# Nanobody variants against an adenine DNA glycosylase

The target was an adenine DNA glycosylase from Actinomycetota, a type of DNA repair enzyme that removes mispaired adenine.

Target sequence: MVERLLAWFAVEGRALPWRGTRDPYAILVSEVMLQQTQAARVVPRYVAWLERWPTVDALAGASTADVLRAWQGLGYNRRALNLHRAAREIAANGWPDELTELPGVGRYTADAVACFAFGRAVLPVDVNVRRVLERTGGSFDHTCAQALMDLGATVCIARVPRCGECPLAEECPSRGRRFEPLRRQGPFEGSFRQRRAAALRALLDGVDPRDEEAVAALARDGLVPSLPD

Starting nanobody (VHH, 122 residues): EVQLVESGGGLVQAGGSLRLFCAASGFTFRDYIMAWLRQAPGKRREWVAMIDDEDVTAYADSVKDRFTISRDNAKNTVSLQMNSLKPEDTAIYFCAAYDLRDTSDSFEPDHWGQGTQVTVSS

Structure prediction before any mutation:
Amino acid sequence: MVERLLAWFAVEGRALPWRGTRDPYAILVSEVMLQQTQAARVVPRYVAWLERWPTVDALAGASTADVLRAWQGLGYNRRALNLHRAAREIAANGWPDELTELPGVGRYTADAVACFAFGRAVLPVDVNVRRVLERTGGSFDHTCAQALMDLGATVCIARVPRCGECPLAEECPSRGRRFEPLRRQGPFEGSFRQRRAAALRALLDGVDPRDEEAVAALARDGLVPSLPD
Amino acid sequence: EVQLVESGGGLVQAGGSLRLFCAASGFTFRDYIMAWLRQAPGKRREWVAMIDDEDVTAYADSVKDRFTISRDNAKNTVSLQMNSLKPEDTAIYFCAAYDLRDTSDSFEPDHWGQGTQVTVSS
């Protein structure tokens, strides 16, 4: 299985901008953005982010308002605040041995940074990798991480896997089966999340949000930015 | 019916310029990330430039500082200004769209056109 997977990956691997680096800061940024945002939305935001803040020290020195402005459109804005706090902690204290100590860094994000930036022998398991491992029953190590991620994202997809294009199809016990998706998100339009997003945009633009409930929720979550007078 | 129609391709000498256009119809254009991809003979398709719904742009390293992507939400168009063209830029160029509401991680466009040929002679 491993040899066929890696041969497939060498030809069919996704050309994602974060794969050209081992910089732990750049990898952390990409992984935090990808937590709840599709790759196509992340690519232009990631590139712009690193042009503006090319180092962890540069991000640590940024204002909260500028960080939130740069994050607009990615959603789940607490991720931006946690990333900013993480940058400040790294700038002050260096990278911790246990990466989950950083704000907003869970087990998967920690394993991804450890694997891709620091070369540790840990396989980061996201929803795509988990699905591939469960369906194939295969044994793969950390050297297969990006190949497994791409196979799950492009071929072994959640509902109707493209087994005709799969390098592992001959050995896969799940070949040709259909599955239900593992999670769903409620509608965005008309939701409280939409009202919160609109209120935050207004505050960042220096405009009255006219939504006291949304502003109070933003304030409780630490998302009300300091605005210049 | 969704359609992406590319135009502006052709033959140009090295160092020259071309401007590609893409006309979009059949979907709510402002809800999409627009992109240009290209495929050279015998090579896989690669992304070249992207522009999101807030005009944030990204470029592949091979074209950075030479190519400029722009969009016009009023006309439902996207364009690619290509300057300082090299023989390595020879490819079929595709206009592509990524739906902002799509939860897929595939990095595959939701829509793309038939492509326009760009040939750069030495």

The site was largely helical. It centred on target residues Gln38 to Glu51, which included the basic pair Arg41 and Arg45, and extended to the stretch from Ala10 to Pro17. Numbering ran sequentially along each chain and followed no antibody scheme. All structures and effects were computed, and none was measured experimentally. Each candidate carried one edit to the running best, which was initially the starting nanobody.

## 1. A58V

Ala58, in the binder's CDR2, rested against target Pro44 and Val47 and was enlarged to valine. The candidate scored far below the running best. No reliable bound arrangement was predicted, so its contacts could not be read. Alanine probably fitted too closely against the target helix to leave room for two more methyl groups.

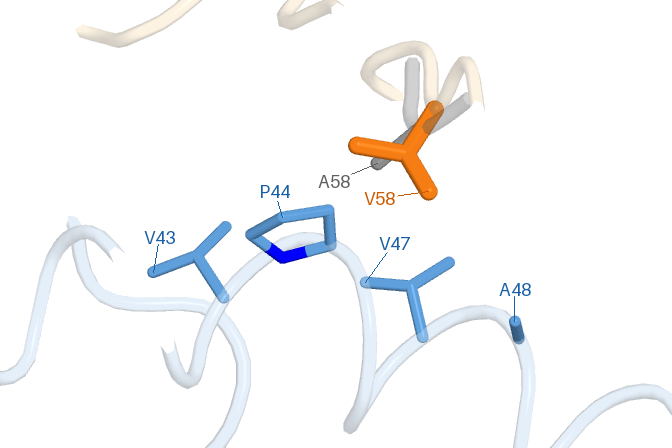
The A58V edit, with the old side chain in gray, the new one in orange, and target Val43, Pro44, Val47 and Ala48 in blue. Dashes in these pictures mark polar contacts in a single prediction; the discussion ignores those that don't recur across predictions.

## 2. S106Q

Glutamine replaced CDR3 Ser106, which only grazed target Arg14, Ala153 and Thr154. Computed binding went down. The glutamine made similarly faint contact with target Ala153, Ile157 and Arg162, and binder Glu108 gained a salt bridge to that arginine. The longer side chain may have been harder to accommodate while offering no firm interaction of its own.

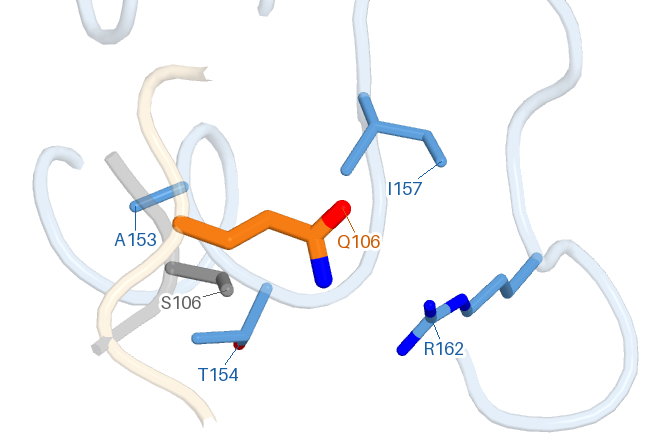
The S106Q edit beside target Ala153, Thr154, Ile157 and Arg162.

## 3. S106G

The same serine, at the fringe of target Arg14, Ala153 and Thr154, was reduced to glycine. This candidate scored below the running best. Gly106 merely brushed target Ala39, and binder Asp105 lost its backbone hydrogen bond to target Arg14. Since both a larger and a smaller residue did worse, serine may have helped set the loop's shape.

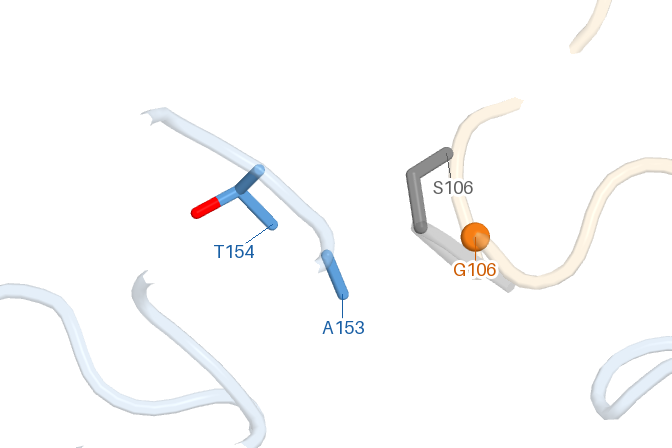
The S106G edit with target Ala153 and Thr154.

## 4. D52L

CDR2 Asp52, which formed a salt bridge with target Arg45, became leucine. Computed binding went down sharply, and the nanobody could not be placed on the target with confidence. Leucine resembles aspartate in shape but has no charge, so the likely cost was a nonpolar group where the arginine had had an acidic partner.

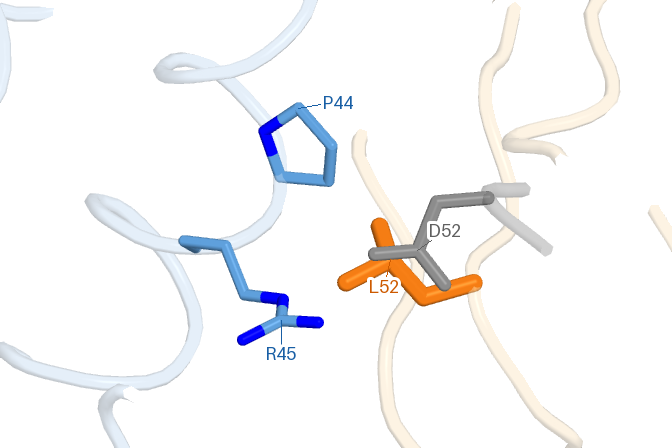
The D52L edit near target Pro44 and Arg45.

## 5. D102K

This edit reversed the charge of CDR3 Asp102, whose backbone was hydrogen-bonded to target Gln38. Computed binding went up, and the candidate became the running best. Lys102 kept the same bond, as a main-chain contact allows, and added no new one. The contacts therefore did not explain the gain, although less repulsion within the acidic CDR3 was one possibility.

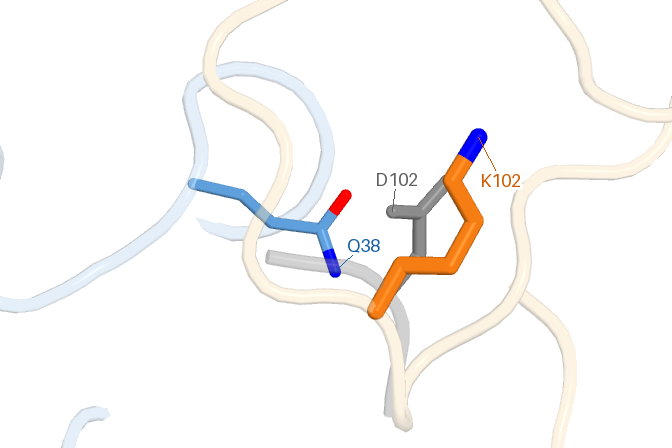
The D102K edit next to target Gln38.

## 6. D53Y

With D102K carried forward, tyrosine replaced CDR2 Asp53, which formed salt bridges with target Arg41 and Arg45. The candidate scored below the running best. Tyr53 managed only a hydrogen bond to Arg41, and binder Asp99 lost its backbone hydrogen bond to target Gln38. A neutral side chain was apparently a poor substitute for a carboxylate between the arginines.

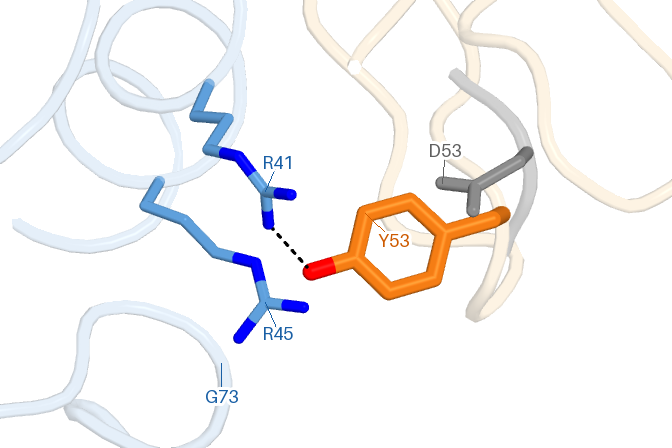
The D53Y edit with target Arg41, Arg45 and Gly73.

## 7. F107L

CDR3 Phe107, nestled among target Leu16, Ala39, Ala40 and Val43, was changed to leucine. The result was a large drop in computed binding. Leu107 retained only Ala39. Binder Ala58 picked up target Val43, but binder Met50 parted from target Pro44, and binder Asp105 lost its backbone bond to target Arg14. Leucine, though hydrophobic, seemed unable to fill the space as the ring had.

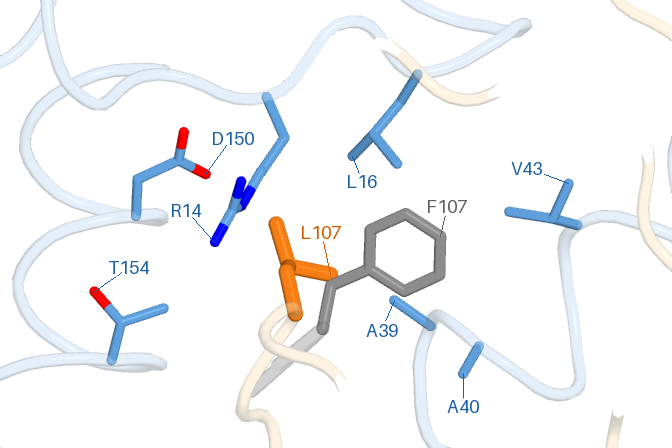
The F107L edit among target residues including Leu16, Ala39, Ala40 and Val43.

## 8. V56R

Arginine was placed at CDR2 position 56, where valine lay against target Pro44 and Arg45. Computed binding went down. Arg56 still touched Arg45 but brought a positive charge close to it. The salt bridges from binder Asp52 and Glu54 to target Arg45 disappeared, as did the one from binder Asp53 to target Arg41. Repulsion probably unsettled this network, outweighing contacts gained elsewhere.

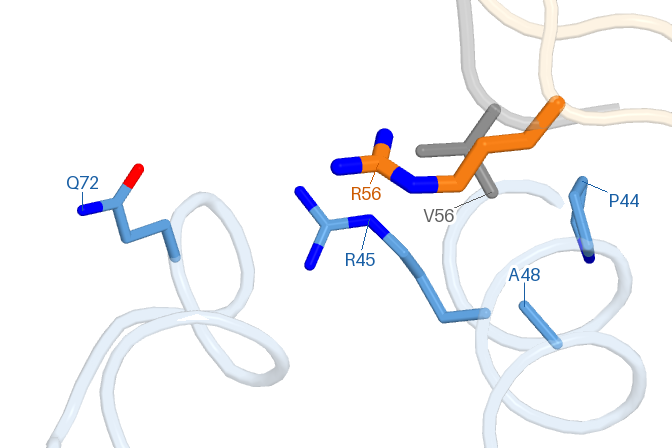
The V56R edit beside target Pro44, Arg45, Ala48 and Gln72.

## 9. E54F

CDR2 Glu54, salt-bridged to target Arg45 and Arg201, was exchanged for phenylalanine. The candidate scored above the running best and replaced it. Phe54 gave up both bridges and settled against target Gln72 and Gly73, while binder Asp99 lost its backbone bond to target Gln38. Covering this target loop with a ring may have been worth more than the charge pairs, which often contribute little when exposed to water.

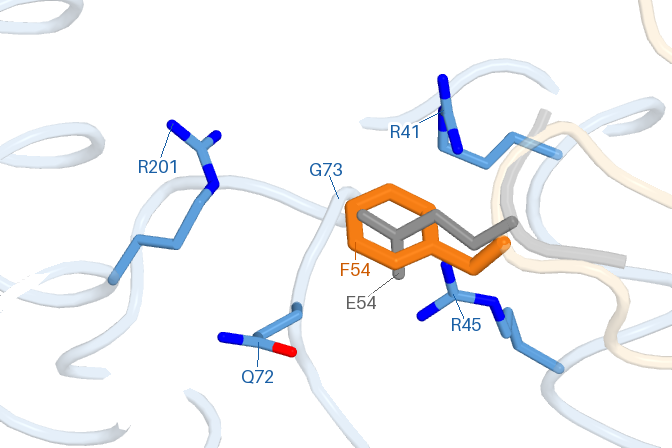
The E54F edit with target Arg41, Arg45, Gln72, Gly73 and Arg201.

## 10. F54H

In the running best, now E54F+D102K, histidine replaced the Phe54 that covered target Gln72 and Gly73. Computed binding was essentially unchanged, and phenylalanine was kept. His54 instead formed hydrogen bonds with target Arg45 and Arg201. The two rings reached similar results through different partners, suggesting that the position suited an aromatic residue without depending on one particular contact.

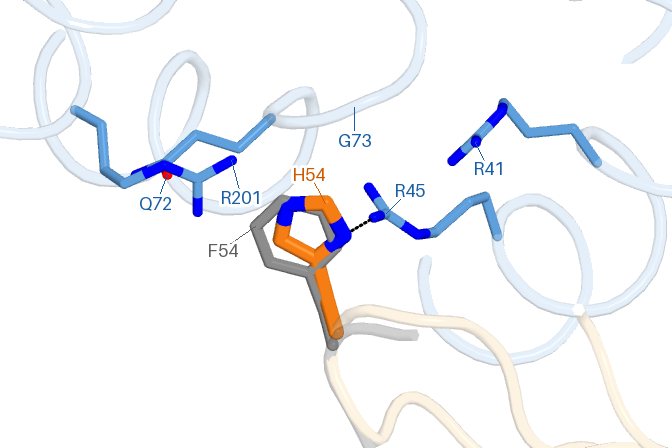
The F54H edit near target Arg41, Arg45, Gln72, Gly73 and Arg201.

## 11. V56I

Binder Val56, which in this background leaned on target Arg45, was lengthened to isoleucine. The candidate scored about level with the running best, so valine stayed. Ile56 reached both Pro44 and Arg45 of the target, and binder Phe54 and Ser106 gained contact with target Arg45 and Thr154, respectively. The position appeared to tolerate a slightly larger branched hydrophobic residue without benefiting from it.

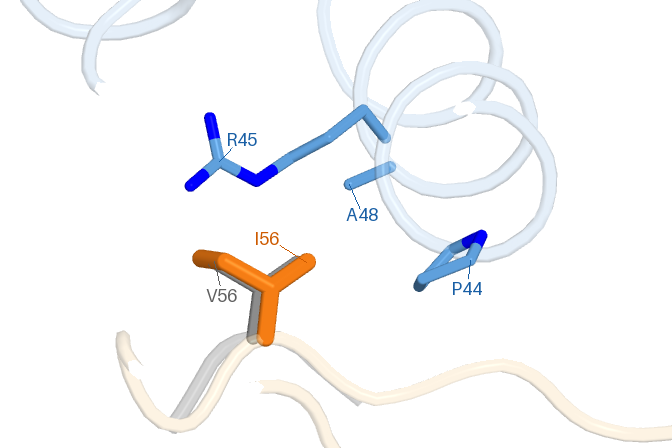
The V56I edit with target Pro44, Arg45 and Ala48.

## 12. D99R

CDR3 Asp99, by now in only marginal contact with target Gln38, was changed to arginine. Computed binding went down. Arg99 made a backbone hydrogen bond to Gln38, but neighbouring binder Leu100 lost its own, and framework Arg44 came away from target Val11. Binder Ile33, Phe54 and Asp105 gained packing contacts, and this mix of changes gave no clear reason for the decline.

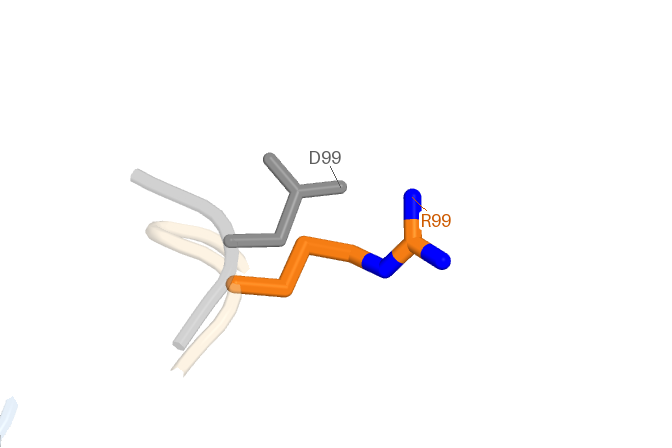
The D99R edit, with no target residue close enough to be drawn.

## 13. F107T

Threonine took the place of binder Phe107 in the hydrophobic patch formed by target Leu16, Ala39, Ala40 and Val43. This candidate scored far below the running best. Thr107 touched only Ala39, and binder Trp47 and Tyr98 lost their hold on target Val43 and Ala40, respectively. New contacts from binder Asp105, including a salt bridge to target Arg14, did not compensate. The small polar residue probably left the patch underfilled.

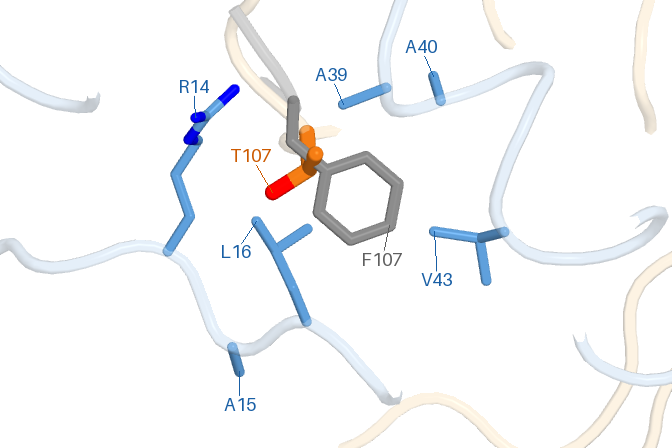
The F107T edit among target Arg14, Ala15, Leu16, Ala39, Ala40 and Val43.

## 14. V56E

Binder Val56, lying against target Arg45, was replaced with glutamate. Computed binding went down steeply. Glu56 stayed against the arginine but formed no salt bridge, and the backbone bond to target Gln38 shifted from binder Leu100 to Asp99. Both charges had now fared worse than valine or isoleucine, suggesting that this position needed nonpolar contact despite the arginine beside it.

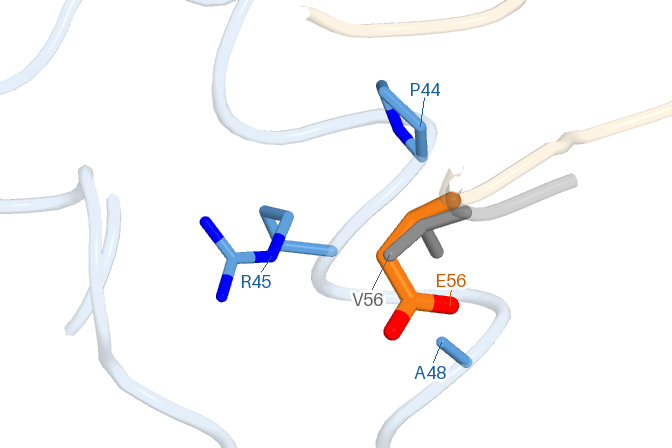
The V56E edit next to target Pro44, Arg45 and Ala48.

## 15. R30S

Arg30, in CDR1, had no persistent contact with the target and was shortened to serine. Computed binding held about steady, and the edit was not carried forward. Ser30 likewise had no stable partner, although binder Phe54 gained contact with target Arg45 and binder Asp99 regained its backbone bond to target Gln38. Position 30 probably contributed little to the interface.

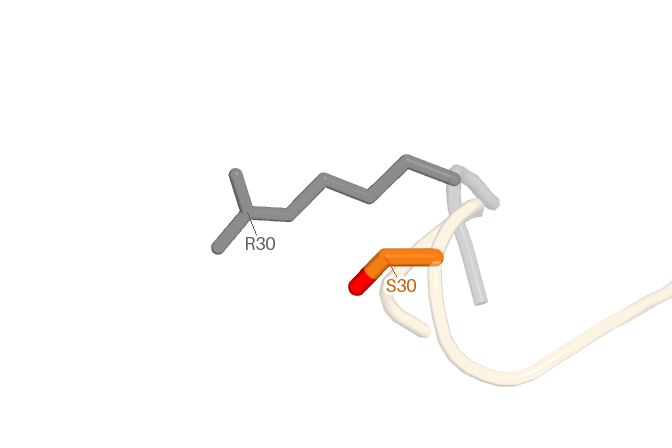
The R30S edit, with no target residue near enough to appear.

## 16. D53K

Lysine reversed the charge of binder Asp53, which in this background paired with target Arg41. The candidate scored below the running best. Lys53 found no lasting partner, and binder Phe54 left target Gln72 and Gly73, although binder Phe107 gained contact with target Arg14. Together with D53Y, this pointed to a preference for a negative charge facing Arg41.

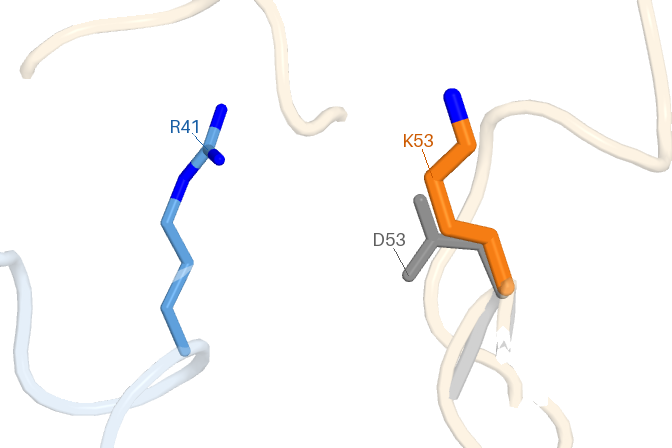
The D53K edit beside target Arg41.

## 17. F107L

Leucine was substituted for binder Phe107 in the E54F+D102K background, where the ring still contacted target Leu16, Ala39, Ala40 and Val43. Computed binding went down by a wide margin. This time Leu107 touched target Arg14, Leu16, Ala39 and Ala40, so the contacts only partly explained the loss. Every replacement at this position had lost Val43, suggesting that the ring's reach and shape mattered.

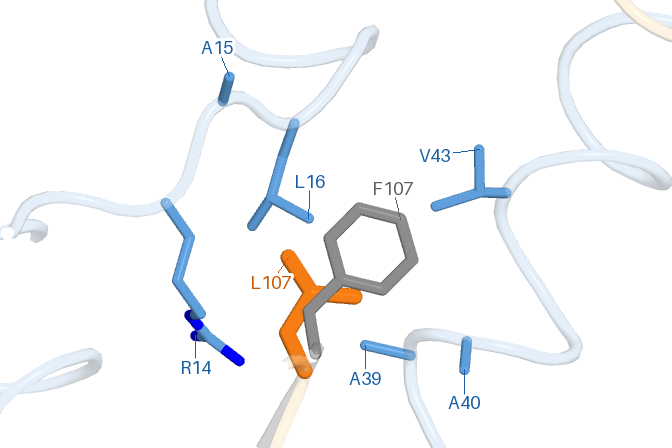
The F107L edit with target Arg14, Ala15, Leu16, Ala39, Ala40 and Val43.

## The overall best design

The best design was E54F+D102K, from candidate 9. It scored far above the starting nanobody, and its interface was predicted with confidence.

Final sequence: EVQLVESGGGLVQAGGSLRLFCAASGFTFRDYIMAWLRQAPGKRREWVAMIDDFDVTAYADSVKDRFTISRDNAKNTVSLQMNSLKPEDTAIYFCAAYDLRKTSDSFEPDHWGQGTQVTVSS

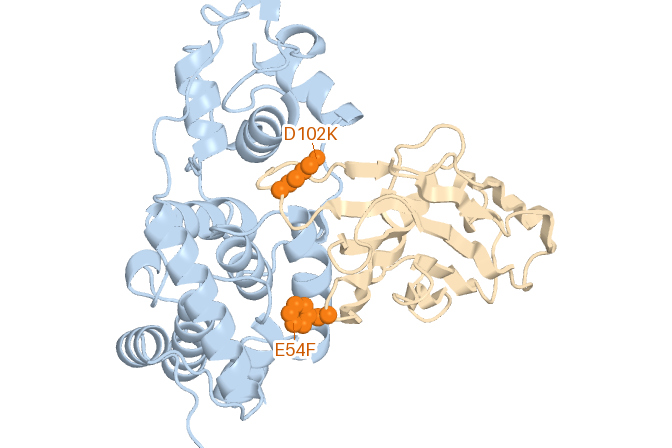
The whole final complex, with the target in pale blue, the binder in pale orange, and the changed side chains Phe54 and Lys102 as orange spheres.

## What the predictions favored

The predictions favored a large aromatic side chain at binder position 107, filling the patch of target Leu16, Ala39, Ala40 and Val43. In CDR2 they favored aspartates at 52 and 53 opposite target Arg45 and Arg41, valine or isoleucine at 56, and a small alanine at 58 against target Pro44 and Val47. Phenylalanine was preferred to glutamate at 54, with histidine doing about as well. In CDR3, lysine was preferred at 102, aspartate at 99 and serine at 106, for less clear reasons.

Binder Ile33, Arg44, Trp47, Met50, Lys64, Tyr98, Leu100 and Asp105 also supported the modelled interface, but their preferences were not tested.

The changes most to be avoided were a smaller residue at 107, added bulk at 58, a nonpolar replacement for the acid at 52, and glutamate at 56. Arginine at 56 and loss of the acid at 53 also lowered predicted binding. Despite its arginines, the site favored negative charge only at particular positions, with closely fitting uncharged side chains around them.